The target is a nucleoside monophosphate kinase from Flavobacteriaceae, possibly one domain of it.

Target sequence: MIIIYRYQIQRGILPIFRELIEKNELNEFNVIDTETIRSRLANPTTEVDEKVKYHIDNGLLISDAYLIDALIQNWDSKKHNILVDFPRNIEQLNVLKFHLDNLNDNIEKIIYYKVNDFDKIYDIAQNNYGKVYDADMKKQTIESMQKQMDRAEKMIEKLNDIPVIELDFLDENTKELK

Starting binder sequence: MSRLERILKRYRELASFYKSKIKYLQKLGRETGKEKSYEQLIEYYKFNLESLTRIMVKKLRKYEN

Structure prediction before any mutation:
């Protein structure tokens, strides 16, 4: 399994990121992301699904064991599995390792889409959506991006025995997943 | 170590962690007189333990067949 950490500009970059994966002819890759969980909880089929939906609807914490189980149900033995933006904490990491051992899989590498220029990423998102943002909104958006990046770097530090490939997302020559 | 032995080892480690968190928070609530302040966090760890145990039981059934 390959882990990808990236910062997210909400809706502005996510379609571009998926397009880059698809255009690199990664049809042998299975991408597992937050949409996996959204789809499952929209149509709960198990007692566990109903219990987690109840927790969300009442503002309660979501189980790390459930989140990782939900993601891993989409794991495909015939493809190279890519997990996007998970694990986010040690509890999720430990549950993930538990599942991967059962699946006879392991974390083989981490791809980190590092951003060195948040203003440029913000401008790309603005051009893609045609939205007008004021200076306070721009500042808040960049601060949120920085927090996401800091969280990813903390997880990478805890995965210190796993090979890390840092990519500059804005570098047009860095389009290949390895 | 066999795959089943690795799975059992990771389950025991995770379950022990959740049980220790529950016991610690229960003790902290009693010592501070703030049991209600920790109820949601205790329930969170109990739910994680239950979810993990259910996954482990499901996996063991696959090995029995």
């Amino acid at each position: 399994m390959i882990i990808i950490y990236r910062y997210q500009i909400q809706r502005g970059i996510l379609p571009i990121f998926r397009e880059l994966i698809e255009k690199n002819e990664l049809n042998e890759f299975n991408v597992i992301d937050t949409e996996t969980i959204r789809s499952r909880l929209a149509n709960p089929t198990t007692e566990v699904d109903e219990k987690v939906k109840y927790h969300i609807d009442n503002g309660l914490l979501i189980s790390d064991a459930y989140l990782i189980d939900a993601l891993i149900q989409n794991w495909d033995s015939k493809k190279h599995n890519i997990l996007v933006d998970f694990p986010r904490n040690i509890e999720q990491l430990n549950v993930l390792k538990f599942h991967l051992d059962n699946l006879n899989d392991n974390i083989e590498k981490i791809i980190y889409y590092k951003v060195n220029d948040f203003d440029k990423i913000y401008d790309i998102a603005q051009n893609n959506y045609g939205k007008v943002y004021d200076a306070d909104m721009k500042k808040q958006t960049i601060e949120s991006m920085q927090k996401q990046m800091d969280r990813a770097e903390k997880m990478i530090e805890k995965l210190n025995d796993i090979p890390v490939i840092e990519l500059d997302f804005l570098d047009e020559n860095t389009k290949e997943l390895k | 170590m066999s795959r089943l032995e690795r799975i059992l080892k990771r389950y025991r480690e995770l379950a022990s962690f959740y049980k220790s968190k529950i016991k610690y928070l229960q003790k902290l609530g009693r010592e501070t007189g703030k049991e209600k302040s920790y109820e949601q966090l205790i329930e969170y760890y109990k739910f994680n333990l239950e979810s993990l145990t259910r996954i482990m039981v499901k996996k063991l059934r696959k090995y029995e067949n």

Every structure, contact and binding outcome described here is computed, not measured.

The R10W + I55R variant shows reduced predicted binding to the target compared with the starting design, which is the first baseline and stays in place. R10 sits on the binder's helix 1, where it forms a salt bridge with the target's D101 and lies against K97 and F98. I55, on helix 2, packs against the target's D69, F98 and H99. With both changes in, the model no longer settles on a dependable placement, so no new contacts can be read. A likely reason is that tryptophan gives up the positive charge that pairs with D101, while I55R puts a charge into a largely greasy contact. The two effects can't be separated.

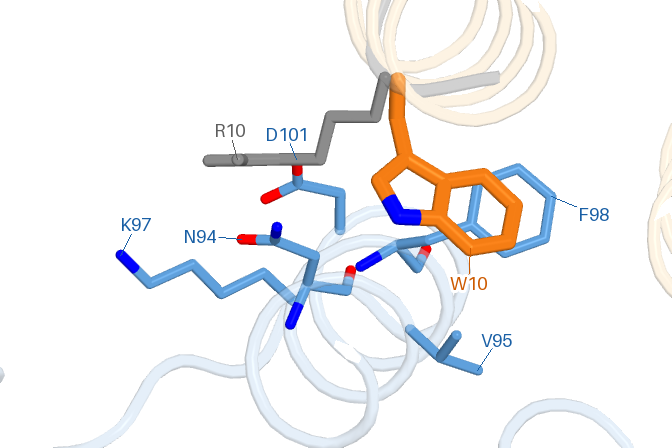
Close-up of R10W, laid onto the earlier design's pose, with the old side chain in gray, the new one in orange and the target's N94, V95, K97, F98 and D101 in blue. Here and below, any dashes link polar atoms that lie close in one sampled model; the discussion ignores those that don't recur across predictions.

Introduce Y11V and what you get is a predicted decline in binding, so the baseline is unchanged. Y11 is on helix 1 and rests against the target's F98. This is a single change, so the loss belongs to it. Valine is smaller and has no aromatic ring, which probably leaves F98 with less to pack against. The model gives no reliable pose for the variant, so its actual contacts remain unknown.

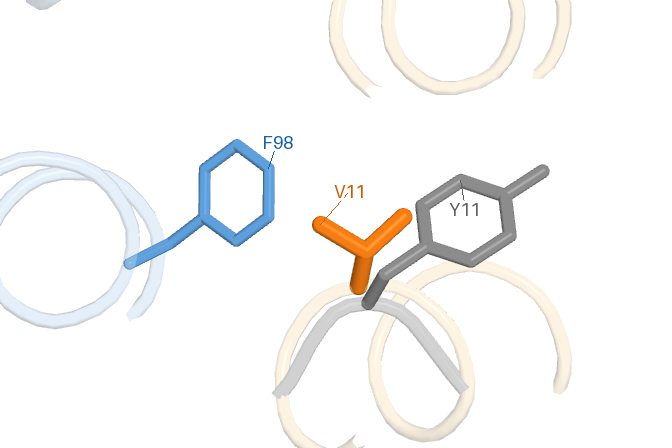
Close-up of Y11V, laid onto the earlier design's pose, beside the target's F98.

In our computational screen, R3K + Q40R + L52E is predicted to weaken binding, and the baseline stays. R3, near the start of helix 1, packs against the target's D101 and N104. Q40, on helix 2, makes only slight contact with L60. L52, also on helix 2, packs on F98. None of the three replacements can be placed with confidence. L52E is the most drastic swap chemically, since it sets a negative charge against an aromatic ring where a greasy side chain had been. That makes it a plausible culprit, but the design doesn't isolate it.

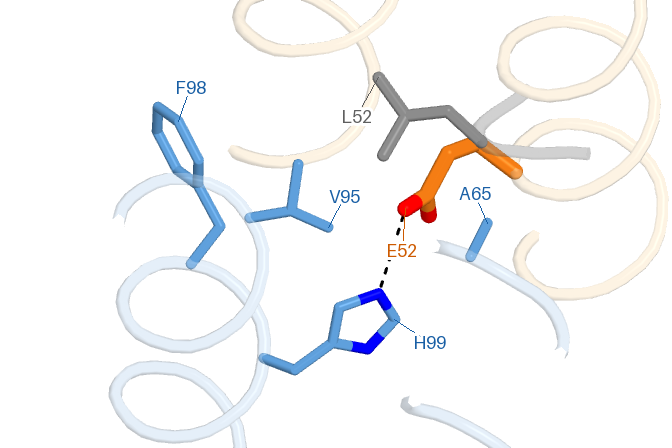
Close-up of L52E with the target's A65, V95, F98 and H99.

Once R6L + I7V + K59Y is in the sequence, affinity is expected to be higher, by a plain margin, and all three changes carry forward into a new baseline. On helix 1, R6 gives up its salt bridge with the target's D101, and L6 packs against that residue instead. V7 keeps the contacts I7 had, with F98, D101 and N102. On helix 2, K59 packs on F98 and N102; Y59 keeps both, adds packing on H99 and gains an H-bond to it. The binder's unchanged Y63 also picks up an H-bond to N102. Tyrosine's mix of aromatic surface and polar hydroxyl seems well suited to this spot, though the gain belongs to the set of three.

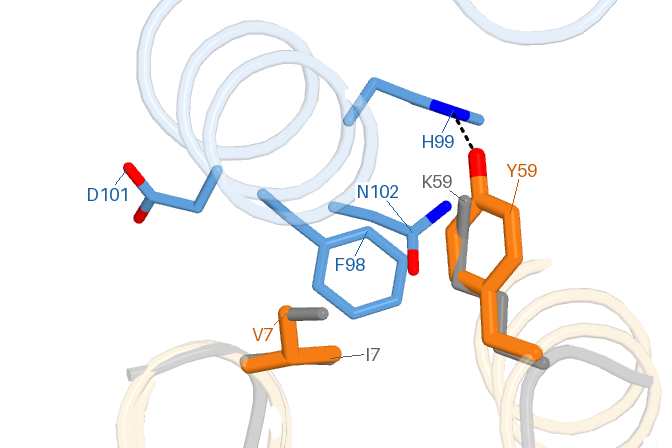
Close-up of I7V and K59Y with the target's F98, H99, D101 and N102.

Taken together, Y18W + L52Y + Y63N appears to disfavor binding strongly, again as a prediction. The baseline holds. Y18, on helix 1, only grazes the target's V95. L52 packs on F98, and Y63, toward the end of helix 2, has its H-bond to N102. No trustworthy pose emerges for the variant. Two of the new side chains are bulkier, and L52Y may simply be too large for the space beside F98. The contacts can't show which change matters most.

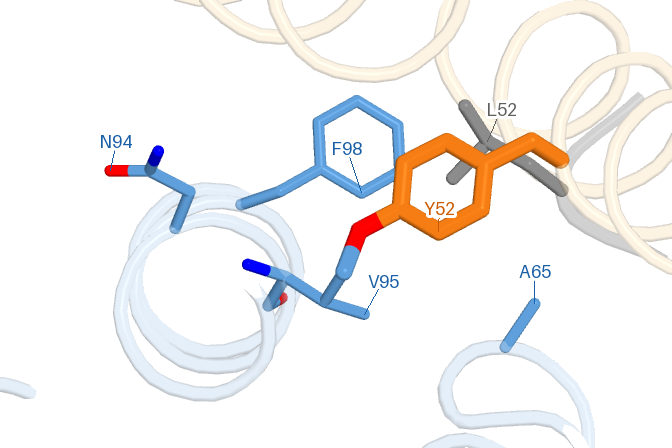
Close-up of L52Y with the target's A65, N94, V95 and F98.

The V7A + Y11D variant shows much reduced predicted binding to the target, so neither change is kept. Both positions are on helix 1. V7 packs against the target's F98, D101 and N102, and Y11 touches F98 lightly in this baseline. The model can't place the altered pair reliably. Alanine offers less greasy surface than valine, and aspartate replaces an aromatic ring with a negative charge next to F98, so both changes plausibly weaken the packing. How the loss divides between them is unknown.

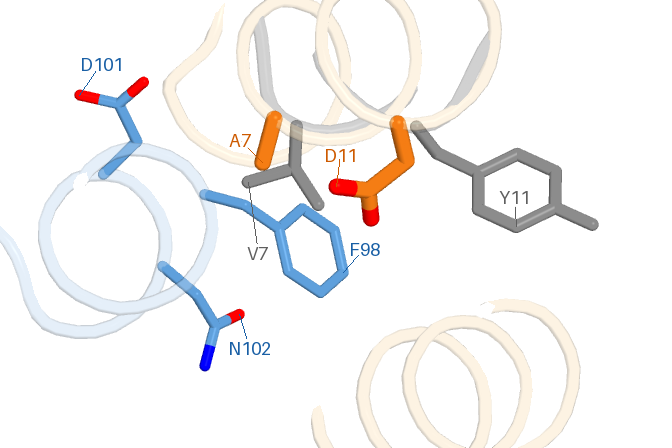
Close-up of V7A and Y11D, laid onto the earlier design's pose, with the target's F98, D101 and N102.

Introduce Y63H and what you get is essentially no shift in predicted binding, and the baseline stays as it is. Y63 makes an H-bond to the target's N102, whereas H63 only brushes against that residue. Elsewhere, the binder's F47 gains packing on V48. The lost H-bond apparently counts for little, or the extra packing makes up for it; the contacts don't say which.

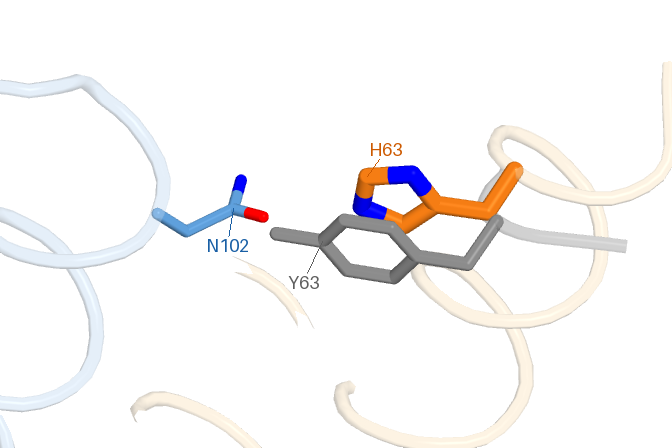
Close-up of Y63H with the target's N102.

In our computational screen, F47Y + E50S is predicted to weaken binding by a large margin, and the baseline is retained. Both residues are on helix 2. F47 packs among the target's K51, V52, H55 and S63, and E50 forms a salt bridge with K51. Neither new side chain has a dependable position. Serine has no charge to offer K51, and tyrosine brings a polar hydroxyl into a spot that phenylalanine fills without one. Either could contribute to the loss, and the pair can't be untangled.

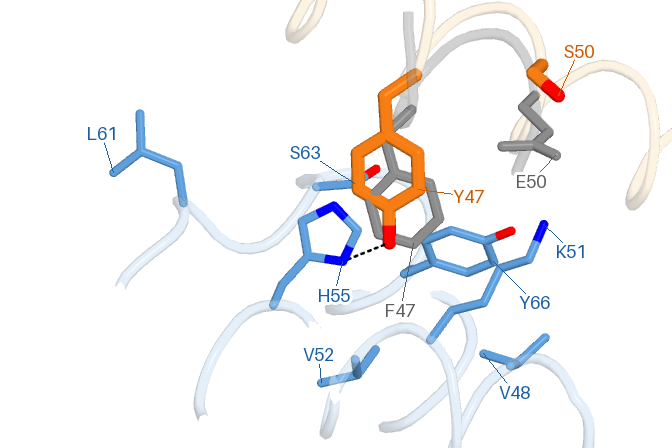
Close-up of F47Y and E50S with the target's V48, K51, V52, H55, L61, S63 and Y66.

Once F47Y + M56K + Y63I is in the sequence, affinity is expected to be lower, so the baseline still stands. F47 has the same packing among K51, V52, H55 and S63 as before, M56 packs on the target's F98, and Y63 holds its H-bond to N102. The interface can't be modelled with confidence after the changes. M56K likely hurts by trading a greasy side chain for a charged one against F98. F47Y now appears in two weakened designs, which raises suspicion about it without proving anything.

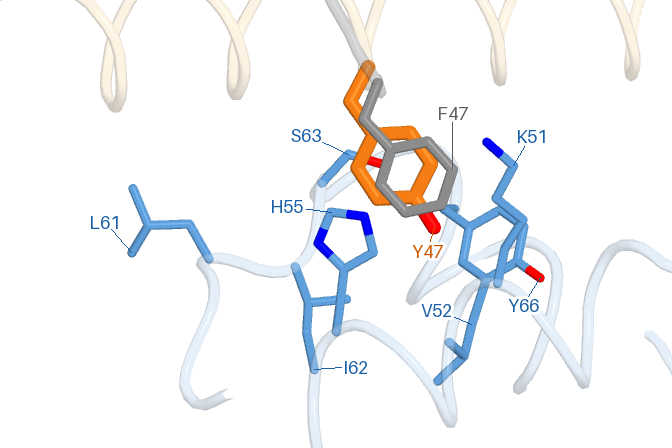
Close-up of F47Y with the target's K51, V52, H55, L61, I62, S63 and Y66.

Taken on its own, L14I appears to favor binding, with a large predicted gain, and I14 joins the baseline. On helix 1, L14 packs on the target's N94. I14 packs on N94, V95 and F98. Leucine and isoleucine are equally greasy and nearly the same size, so the difference probably lies in shape, with the branched isoleucine reaching more of this patch. Other contacts shift as well: Y11 packs on F98 and Y44 on S63, while L6 loses its packing on D101, E50 its salt bridge with K51, and S51 its packing on A65. The prediction improves despite those losses.

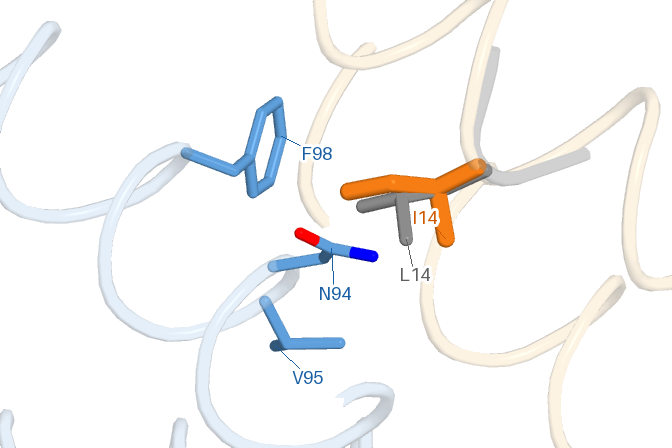
Close-up of L14I with the target's N94, V95 and F98.

The L6N + I14M + L52V variant shows much reduced predicted binding to the target, and the baseline keeps L6, I14 and L52. L6 touches the target's D101 only lightly, and N6 has no steady contact at all. M14 keeps N94 and F98 but loses V95. V52 makes only faint contact with A65, V95 and F98, where L52 had packed firmly on F98. S51 regains packing on A65, which doesn't rescue the design. Valine is shorter than leucine, so it probably fills less of the space beside F98, but the three changes share the blame.

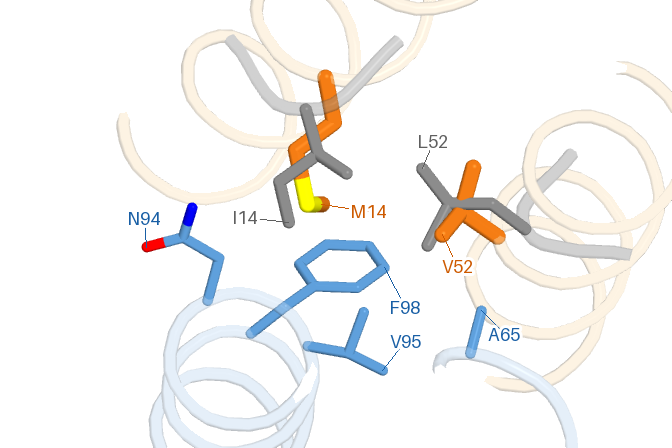
Close-up of I14M and L52V with the target's A65, N94, V95 and F98.

Introduce L6R + S51V and what you get is a plain predicted improvement in binding; both changes enter the baseline. Position 6 returns to the arginine of the starting design, though R6 only skims the target's D101 and N104. On helix 2, S51 has loose contact with S63, A65 and Y66, while V51 packs properly on A65 and Y66. Around them, R3 gains an H-bond to the backbone of N102 and R10 packs on D101, while Y44 loses its packing on S63. Swapping a small polar side chain for a greasy one beside A65 and Y66 is a reasonable explanation, but L6R may also contribute.

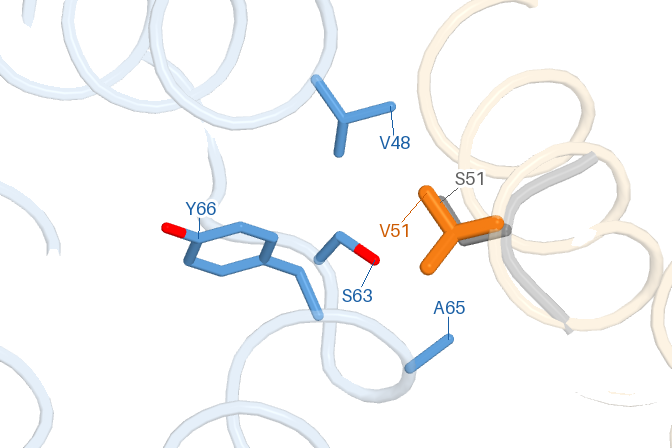
Close-up of S51V with the target's V48, S63, A65 and Y66.

In our computational screen, R6K + V51H + Y63L is predicted to leave binding about unchanged, and the baseline is not replaced. K6 packs on the target's D101. H51 keeps the packing on A65 and Y66 and adds an H-bond to D69. L63 loses the H-bond to N102 and barely meets it. Y44 and N48 gain packing, on S63 and A65 respectively, while F47 and R54 both lose theirs on V48. Gains and losses may cancel out, but the contacts alone don't settle it.

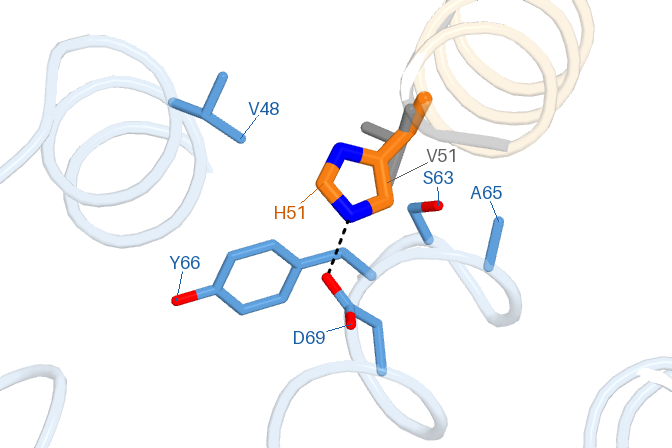
Close-up of V51H with the target's V48, S63, A65, Y66 and D69.

Once L41D + N48L + K58L is in the sequence, affinity is expected to be far lower, so the baseline remains. All three sit on helix 2. L41 lightly touches the target's L60 neighbor, L61, and K58 lies near D69. N48 does much more: it H-bonds to S63 and to the backbone of D64 and A65. No reliable pose is available for the variant. A leucine side chain can't form H-bonds, so N48L probably costs the design that whole polar network, though L41D and K58L may add to the damage.

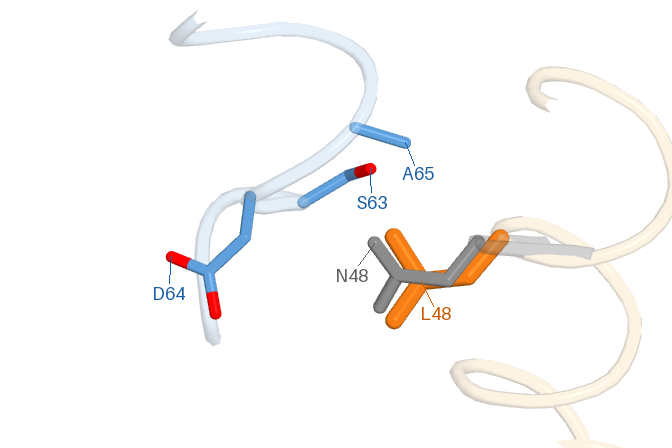
Close-up of N48L, laid onto the earlier design's pose, with the target's S63, D64 and A65.

Taken together, R10H + Y11V + F17K appears to disfavor binding strongly in the prediction, and the baseline is kept. All three are on helix 1. R10 has its salt bridge with the target's D101, despite sitting near the like-charged K97. Y11 packs on F98, and F17 packs on E91. The model can't place the replacements with confidence. Y11V also weakens the predicted binding when tested alone, so it likely contributes here, but the shares of R10H and F17K stay open.

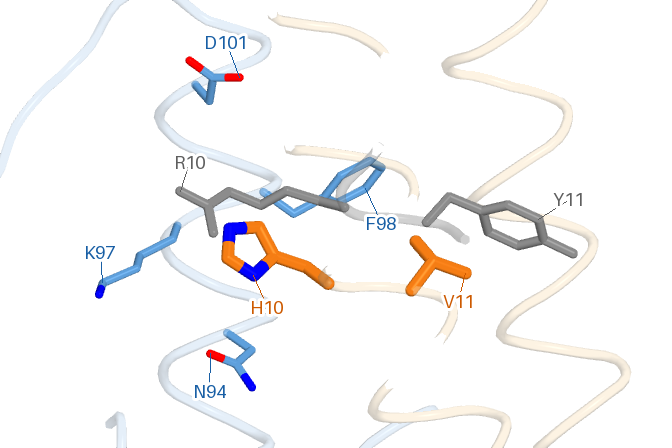
Close-up of R10H and Y11V with the target's N94, K97, F98 and D101.

The best design overall is therefore the baseline set by L6R + S51V. It differs from the starting design by I7V, L14I, S51V and K59Y, and its predicted binding is far better.

Final binder sequence: MSRLERVLKRYREIASFYKSKIKYLQKLGRETGKEKSYEQLIEYYKFNLEVLTRIMVKYLRKYEN

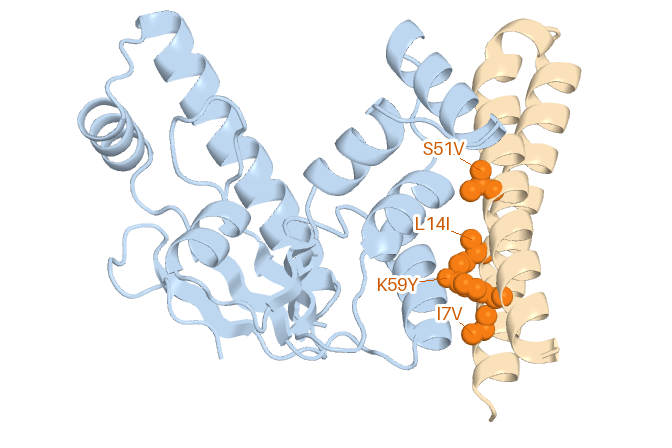
The whole final complex, with the target in pale blue, the binder in pale orange and the side chains that differ from the start as orange spheres.

What this target wants, according to the predictions, is a two-helix surface built around its F98. Y11, L52, I55, M56 and Y59 all pack there, along with V7 and R10. Favor an aromatic at 11, where valine alone costs binding. Keep leucine at 52, since glutamate, tyrosine and valine all appear in weakened designs, though never by themselves. Charge at 55 or 56 also looks risky, on the same shared evidence. Isoleucine at 14 is the clearest single gain, beside N94 and V95.

Around that center, the polar contacts are specific. R10 suits D101, N48 suits S63 and the nearby backbone, and Y59 offers both packing on F98 and an H-bond to H99. At 47, phenylalanine is the safer choice among K51, V52, H55 and S63, as tyrosine appears only in weakened combinations. Position 51 works with valine against A65 and Y66, and histidine looks tolerable there.

Some positions leave more freedom. Histidine at 63 is close to neutral on its own, so the H-bond to N102 seems dispensable. Position 6 carries arginine, lysine or leucine in designs that hold up. The predictions favor spending new changes at such edges, and avoiding lost bulk or added charge against F98 and lost H-bonding at 48.